How does a binder hold a surface crowded with acidic side chains, with only a few oily and basic ones among them? Charged groups are comfortable in water, and covering them costs energy unless they find partners. This is the problem posed by our site on BrxF, a P-loop-containing protein of the BREX-3 system.

Target sequence: MVNLDDLIRVSRDNHYKLLTLVGDNPAKVDEITAYLEDKDWEVYDVEENVLDLIEDIPEGKIYLRIGDKIKKWVNTLGDRIVLTNTSILCSPELDKITPLGAFKYLMRGSREAVLFLDARIRDNKAIYSRPGRDDYCEMDLSEVISEQIDNVIIGGDD

Starting nanobody: QVQLVESGGGLVQSGDSLRLSCTASGRPLRRLDLGWYRQAPGKRRELVADINLLLRKTYADSVKGRFTISRDNTKDTVYLQMNSLKPEDTAVYYCNAWSLSSRQDYWGKGTQVTVSS

In silico complex, binder last:
Amino acid sequence: MVNLDDLIRVSRDNHYKLLTLVGDNPAKVDEITAYLEDKDWEVYDVEENVLDLIEDIPEGKIYLRIGDKIKKWVNTLGDRIVLTNTSILCSPELDKITPLGAFKYLMRGSREAVLFLDARIRDNKAIYSRPGRDDYCEMDLSEVISEQIDNVIIGGDD
Amino acid sequence: QVQLVESGGGLVQSGDSLRLSCTASGRPLRRLDLGWYRQAPGKRRELVADINLLLRKTYADSVKGRFTISRDNTKDTVYLQMNSLKPEDTAVYYCNAWSLSSRQDYWGKGTQVTVSS
Repeated sequence: MVNLDDLIRVSRDNHYKLLTLVGDNPAKVDEITAYLEDKDWEVYDVEENVLDLIEDIPEGKIYLRIGDKIKKWVNTLGDRIVLTNTSILCSPELDKITPLGAFKYLMRGSREAVLFLDARIRDNKAIYSRPGRDDYCEMDLSEVISEQIDNVIIGGDD
Repeated sequence: QVQLVESGGGLVQSGDSLRLSCTASGRPLRRLDLGWYRQAPGKRRELVADINLLLRKTYADSVKGRFTISRDNTKDTVYLQMNSLKPEDTAVYYCNAWSLSSRQDYWGKGTQVTVSS
């Protein structure tokens, strides 16, 4: 078990300050998100924001236009952010930009994030797949601080 | 919780058209992958068509060119336009929704389509 505040502290010392919490645990996502929101982190639902960005794009042109819209949107975000529902970024329609590809290189200096990734850890990679679909992507975790979400606790220090 | 209600099934002649509708409640349709499956007596349930939340469409080979899936997120409704119906299309048609974020399937109760010669 690993304390969330300790993970954040370690992530702040890393070059890319994208603490990546990996796994399928909605209750833990909600608990961590609520804790960070109470500490004034800004919470962004990535799926909802991406769907908002495509509303004005003609159906057949989403593949061509959405990458620039996502990049522009990500540049508008705050310095302490929580990123939820990120799996949409593994979609083939988005040229498999990936959650890490979208955010990692912007989380430097004073900018930091906690990113939830509904995937499995294998050999320092996060593996996202969906049965019967071509939503498969591998994400290299070697440049970020990552942890299995089930191992994360809030509090418990004495 | 997502609830799905199909409509538009019925008895038709070979060569006719039908339009199936499925209305979703509980979550915004825009956040769901949607599909139509069918099951004939004694057969396995098979995919007919799907449309994901980014509007990518997929069709079974047996229905390509005859069936069209579409969605109207403002009405929380997915459609299956079935043209040039054949007796082989006779089945119970099920609406399916899949939540990407929760990894959960939701199924309607189905609507019967019967195509006579």

Every structure here is a prediction, and every outcome is computed from the modelled interface rather than measured. Residues are numbered sequentially along each chain, not by an antibody scheme.

## Design 1: position 98

Q: What does W98E do in the nanobody's CDR3 loop?

A: Predicted affinity falls sharply. Trp98 rests against the target's Arg130, whereas the glutamate design cannot be placed reliably. An opposite charge looks attractive on paper, but arginine's flat guanidinium group also pairs well with aromatic rings, and that broad surface may matter more here.

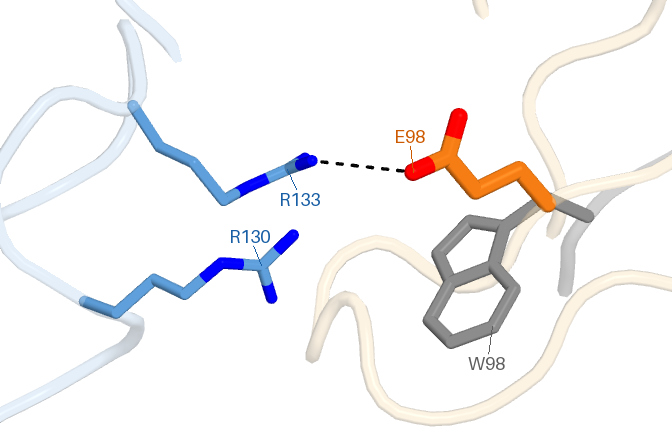
W98E near the target's Arg130 and Arg133, with the old side chain gray, the new one orange and target residues blue. These views use one predicted model apiece and draw its polar contacts as dashes; the text goes by what most predictions agree on, which may be fewer bonds.

## Design 2: position 54

Q: How does L54I fare in CDR2?

A: It is predicted to be severely damaging. Leu54 nestles among the target's Ile88, Glu93 and Leu94; with isoleucine, no convincing complex emerges. The two are isomers, so shape is the likely issue: isoleucine branches next to the backbone.

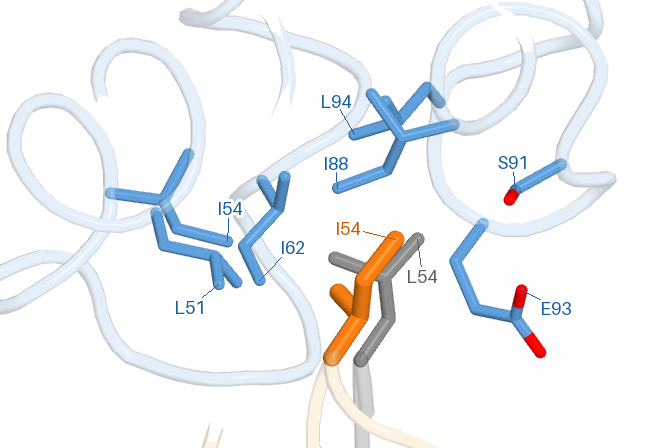
L54I with the target's Ile88, Glu93 and Leu94.

## Design 3: positions 57 and 103

Q: What follows from pairing K57R in CDR2 with R103K in CDR3?

A: Predicted affinity rises, and this becomes the running best. Lys57 only grazes the target's Glu59, while the longer Arg57 forms a salt bridge with it. Lys103 keeps its predecessor's bridge to the target's Asp118 and adds Asp24, though the binder's Leu54 slips off Ile88. Better charge pairing plausibly helps, but neither mutation can be credited alone.

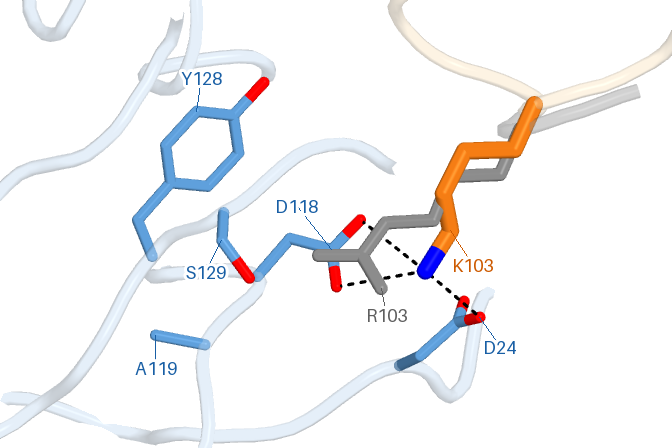
R103K with the target's Asp24, Asp118 and Tyr128.

## Design 4: position 54

Q: What about L54S?

A: This is a far poorer predicted binder. Leu54 now leans on the target's Glu93 and Leu94, and serine leaves the binding geometry uncertain. A small polar group probably cannot replace the nonpolar surface that leucine buries.

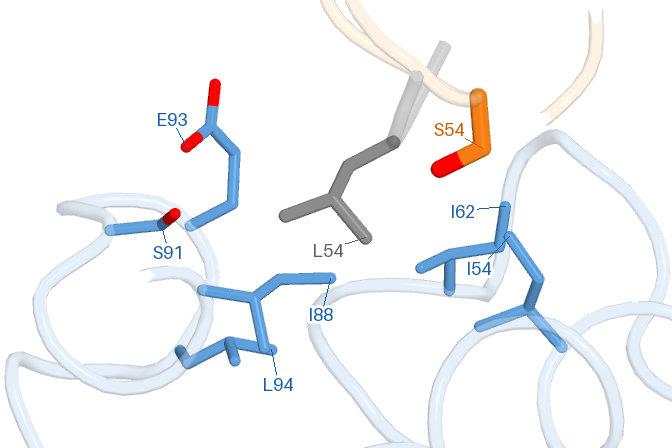
L54S laid onto the earlier design's pose, with the target's Ile88, Glu93 and Leu94.

## Design 5: position 30

Q: How does the complex respond to R30Y in CDR1?

A: The mutation is predicted to destabilize it greatly. Arg30 bridges to the target's Glu48, Asp52 and Glu55, lies against Leu51 and hydrogen-bonds to that residue's backbone. The tyrosine design has no dependable placement, presumably because a neutral ring cannot satisfy this acidic cluster.

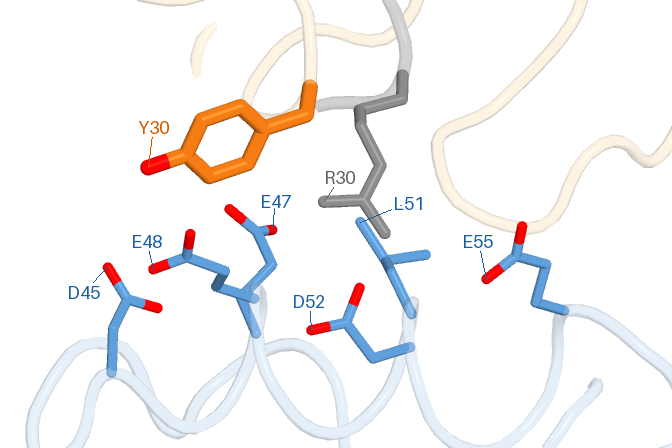
R30Y with the target's Glu48, Leu51, Asp52 and Glu55.

## Design 6: positions 30 and 101

Q: What happens with R30K together with S101L in CDR3?

A: Predicted affinity is much lower. Arg30 engages the acidic cluster and Ser101 just brushes the target's Asn85, but the double mutant settles into no trustworthy arrangement. Lysine offers fewer hydrogen-bond donors, and leucine adds bulk beside a polar residue. Either or both could be responsible.

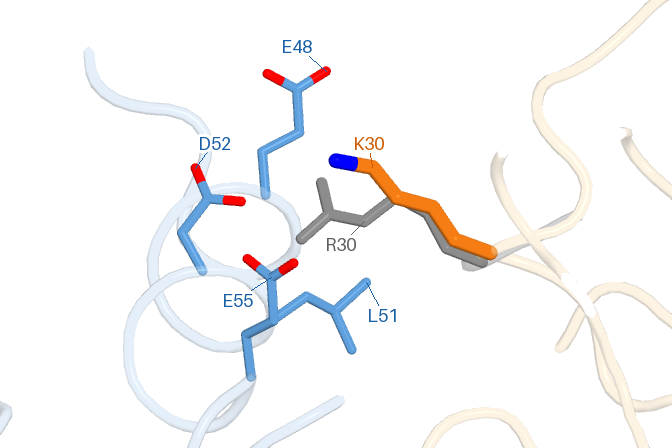
R30K with the target's Glu48, Leu51, Asp52 and Glu55.

## Design 7: position 54

Q: Where does L54H leave us?

A: With a much poorer predicted binder. In place of leucine's contacts with the target's Glu93 and Leu94, there is no reliable interface to inspect. Histidine has bulk, but its polar ring may be ill-suited to this largely oily spot.

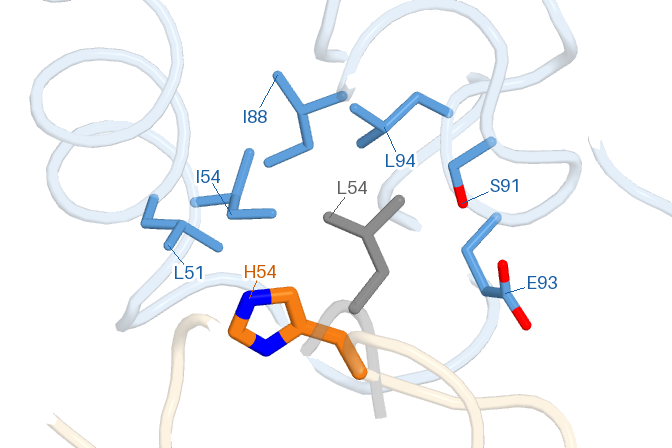
L54H with the target's Ile88, Glu93 and Leu94.

## Design 8: position 105

Q: What is the effect of D105E in CDR3?

A: It is predicted to be advantageous and joins the running best. Neither aspartate nor glutamate touches the target consistently. Elsewhere, the binder's Leu54 regains Ile88 and its Leu100 loses contact with Arg130. The contacts do not clearly explain the gain; a shift in the loop is one possibility.

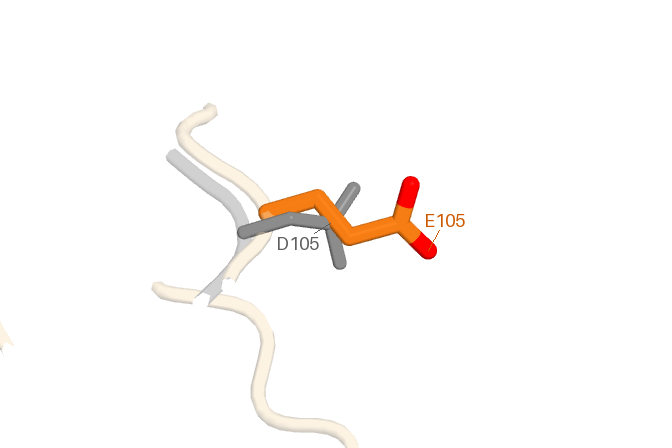
D105E, with no target residue close enough to be drawn.

## Design 9: position 53

Q: What does L53N do in CDR2?

A: Predicted affinity drops steeply. Leu53 spans the target's Leu51 and Ile88, while asparagine retains only Leu51. The binder's Arg30 also loses its bridge to Glu55, although its Leu100 returns to Arg130. A polar amide seems a poor cover for these hydrocarbon side chains.

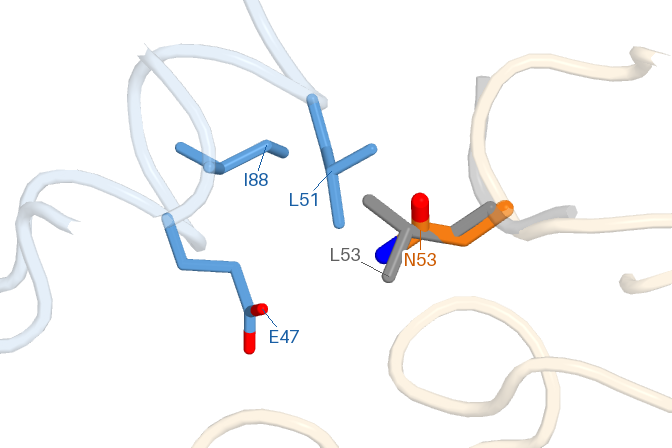
L53N with the target's Glu47, Leu51 and Ile88.

## Design 10: position 53

Q: And L53I?

A: It is predicted to be tolerated, with little change, so the running best keeps leucine. Isoleucine preserves the contacts with the target's Leu51 and Ile88 and adds Glu47. This position apparently accepts a branching pattern that neighbouring position 54 does not.

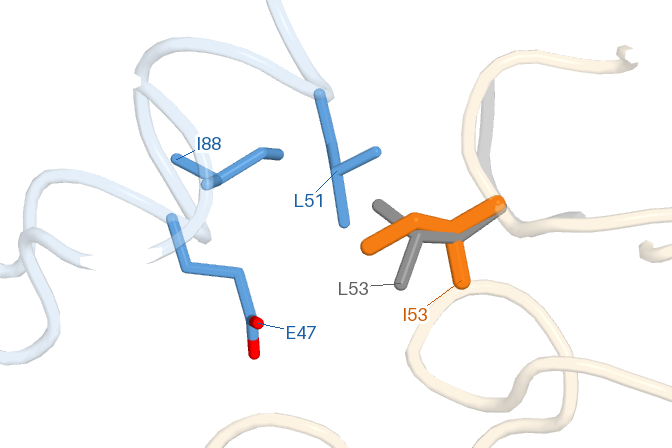
L53I with the target's Glu47, Leu51 and Ile88.

## Design 11: position 53

Q: How does L53M compare?

A: It is predicted to stabilize the complex, and Met53 is carried forward. Methionine touches the target's Glu47 as well as Leu51 and Ile88. The binder's Ser101 settles against Asn85, while its Arg30 gives up Glu55. Isoleucine reaches the same target residues without benefit, so the advantage may lie in how a flexible, unbranched chain fits among them.

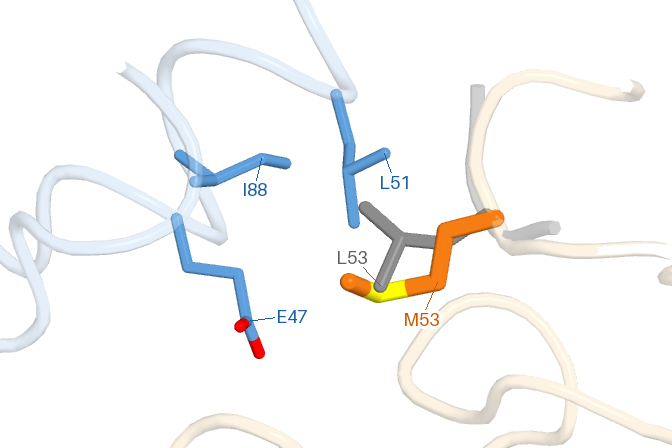
L53M with the target's Glu47, Leu51 and Ile88.

## Design 12: positions 31 and 55

Q: What comes of R31K in CDR1 with L55V in CDR2?

A: The pair is predicted to be highly damaging. Arg31 bridges to the target's Asp45, Glu47 and Glu48, but lysine holds only Glu48. Val55 still contacts Glu59, as leucine does, and the binder's Ser101 leaves Asn85. The thinner charge network is the likelier cause, though the mutations are not tested separately.

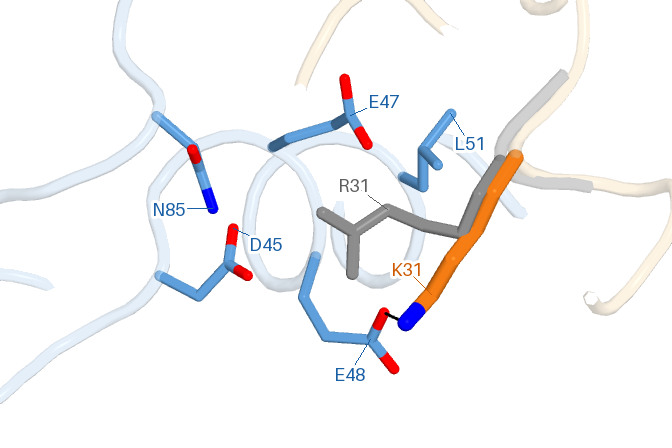
R31K with the target's Asp45, Glu47 and Glu48.

## Design 13: position 33

Q: What does D33Q mean for CDR1?

A: Predicted affinity is lower. Asp33 forms a salt bridge with the target's Arg130, whereas neutral glutamine makes no lasting contact; the binder's Ser101 also loses Asn85. Even on an acidic target, a negative charge appears useful when it faces a basic residue.

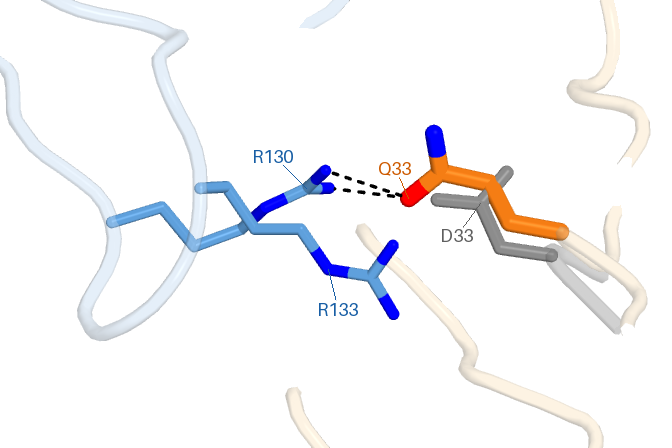
D33Q with the target's Arg130 and Arg133.

## Design 14: positions 30 and 54

Q: How do R30K and L54F fare together?

A: Predicted affinity is about unchanged, and neither is kept. Lys30 retains the bridge to the target's Asp52 but loses Glu48 and Leu51. Phe54 keeps leucine's partners and extends to the target's Ile54 and Ser91. The binder's Met53, Arg56 and Lys103 each give up some packing.

The larger hydrophobic ring may offset a weaker position 30, but neither effect is isolated. We do learn that lysine there is acceptable in at least one setting.

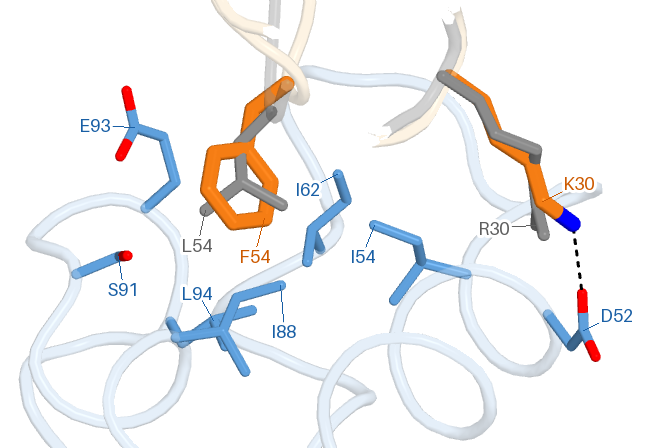
L54F and R30K with the target's Asp52, Ile54, Ile88, Ser91, Glu93 and Leu94.

## Design 15: position 56

Q: What is the result of R56L in CDR2?

A: The design is a poorer predicted binder. Arg56 bridges to the target's Glu93 while sitting close to the like-charged Arg133. Leucine still touches Glu93, and the binder's Asp50 gains a bridge to Arg133. Even so, the lost pairing with Glu93 seems to outweigh both that gain and the relief from repulsion.

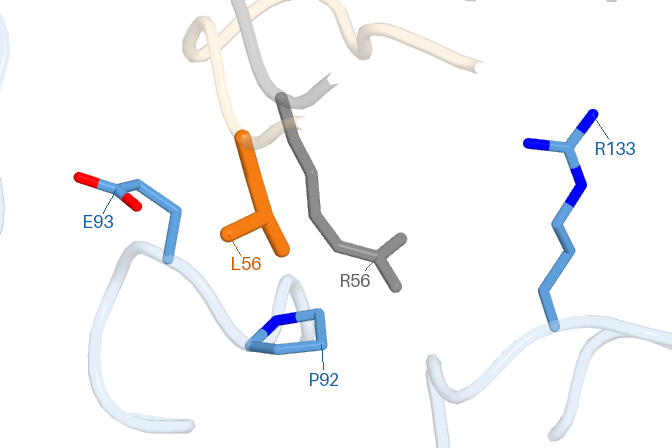
R56L with the target's Pro92, Glu93 and Arg133.

## Design 16: positions 55 and 100

Q: What do L55N in CDR2 and L100H in CDR3 do?

A: Together they are predicted to destabilize the complex. Asn55 stays against the target's Glu59 and adds a hydrogen bond to it. His100 hydrogen-bonds to Arg130 but abandons leucine's contacts with Ser87 and Ile88, and the binder's Ser101 loses Asn85. The new bonds may not repay the lost packing, though we cannot divide the cost between the mutations.

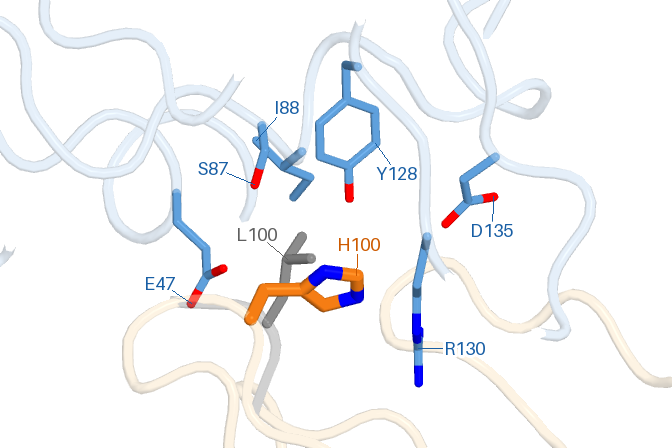
L100H with the target's Ser87, Ile88 and Arg130.

## Design 17: position 101

Q: How does S101N fare in CDR3?

A: Predicted affinity falls. Asparagine keeps serine's contact with the target's Asn85 and adds a hydrogen bond to Glu47, so the contacts do not explain the loss. Crowding is possible, and would also fit the result for the design carrying Leu101.

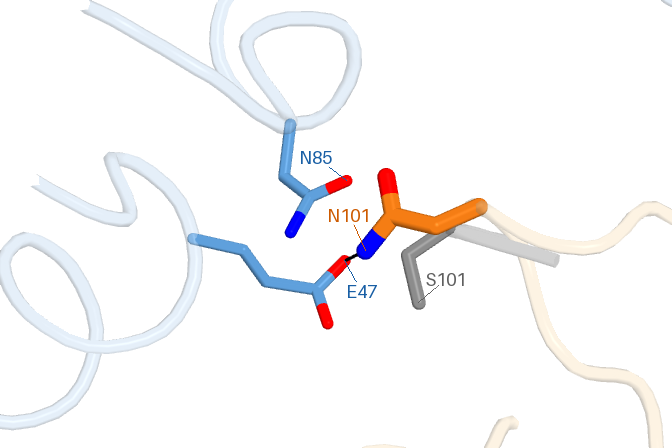
S101N with the target's Glu47 and Asn85.

## What the predictions favor

The best overall is design 11, which carries L53M, K57R, R103K and D105E. It is a far better predicted binder than the start, with a confidently modelled interface.

Final sequence: QVQLVESGGGLVQSGDSLRLSCTASGRPLRRLDLGWYRQAPGKRRELVADINMLLRRTYADSVKGRFTISRDNTKDTVYLQMNSLKPEDTAVYYCNAWSLSSKQEYWGKGTQVTVSS

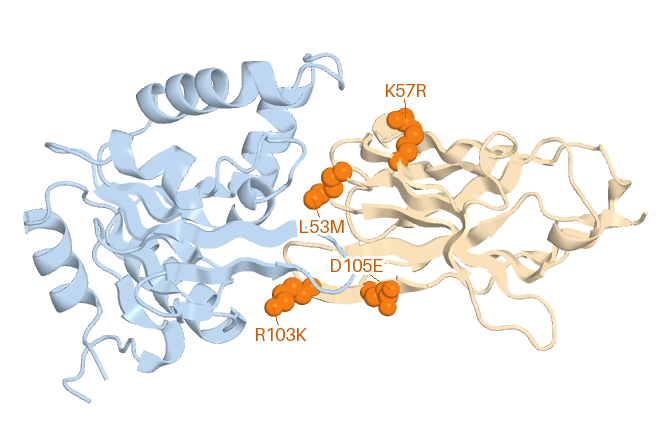
The whole final complex, with the target pale blue, the binder pale orange and side chains that differ from the start as orange spheres.

The predictions favor a hydrophobic core ringed by matched charges. Binder positions 53 and 54 cover the target's Leu51, Ile88 and Leu94. Methionine does best at 53 and leucine suits 54, where phenylalanine is tolerated alongside R30K. In CDR3, the best design keeps Trp98 against the target's Arg130, Leu100 against Ser87 and Ile88, and a small Ser101 beside Asn85.

Around this core, they favor arginines at binder positions 30 and 31 for the target's Asp45, Glu47, Glu48 and Asp52, and at 56 for Glu93. The binder's Asp33 answers Arg130. Its Arg57 and Lys103, favored as a pair, reach Glu59 and the Asp24–Asp118 patch, while Glu105 helps for reasons that remain unclear.

They argue against polar residues at 53 or 54, isoleucine at 54, glutamate at 98, and removing the charge at 30, 33 or 56. Nor is an added hydrogen bond, or a swap that preserves charge, any guarantee of higher predicted affinity.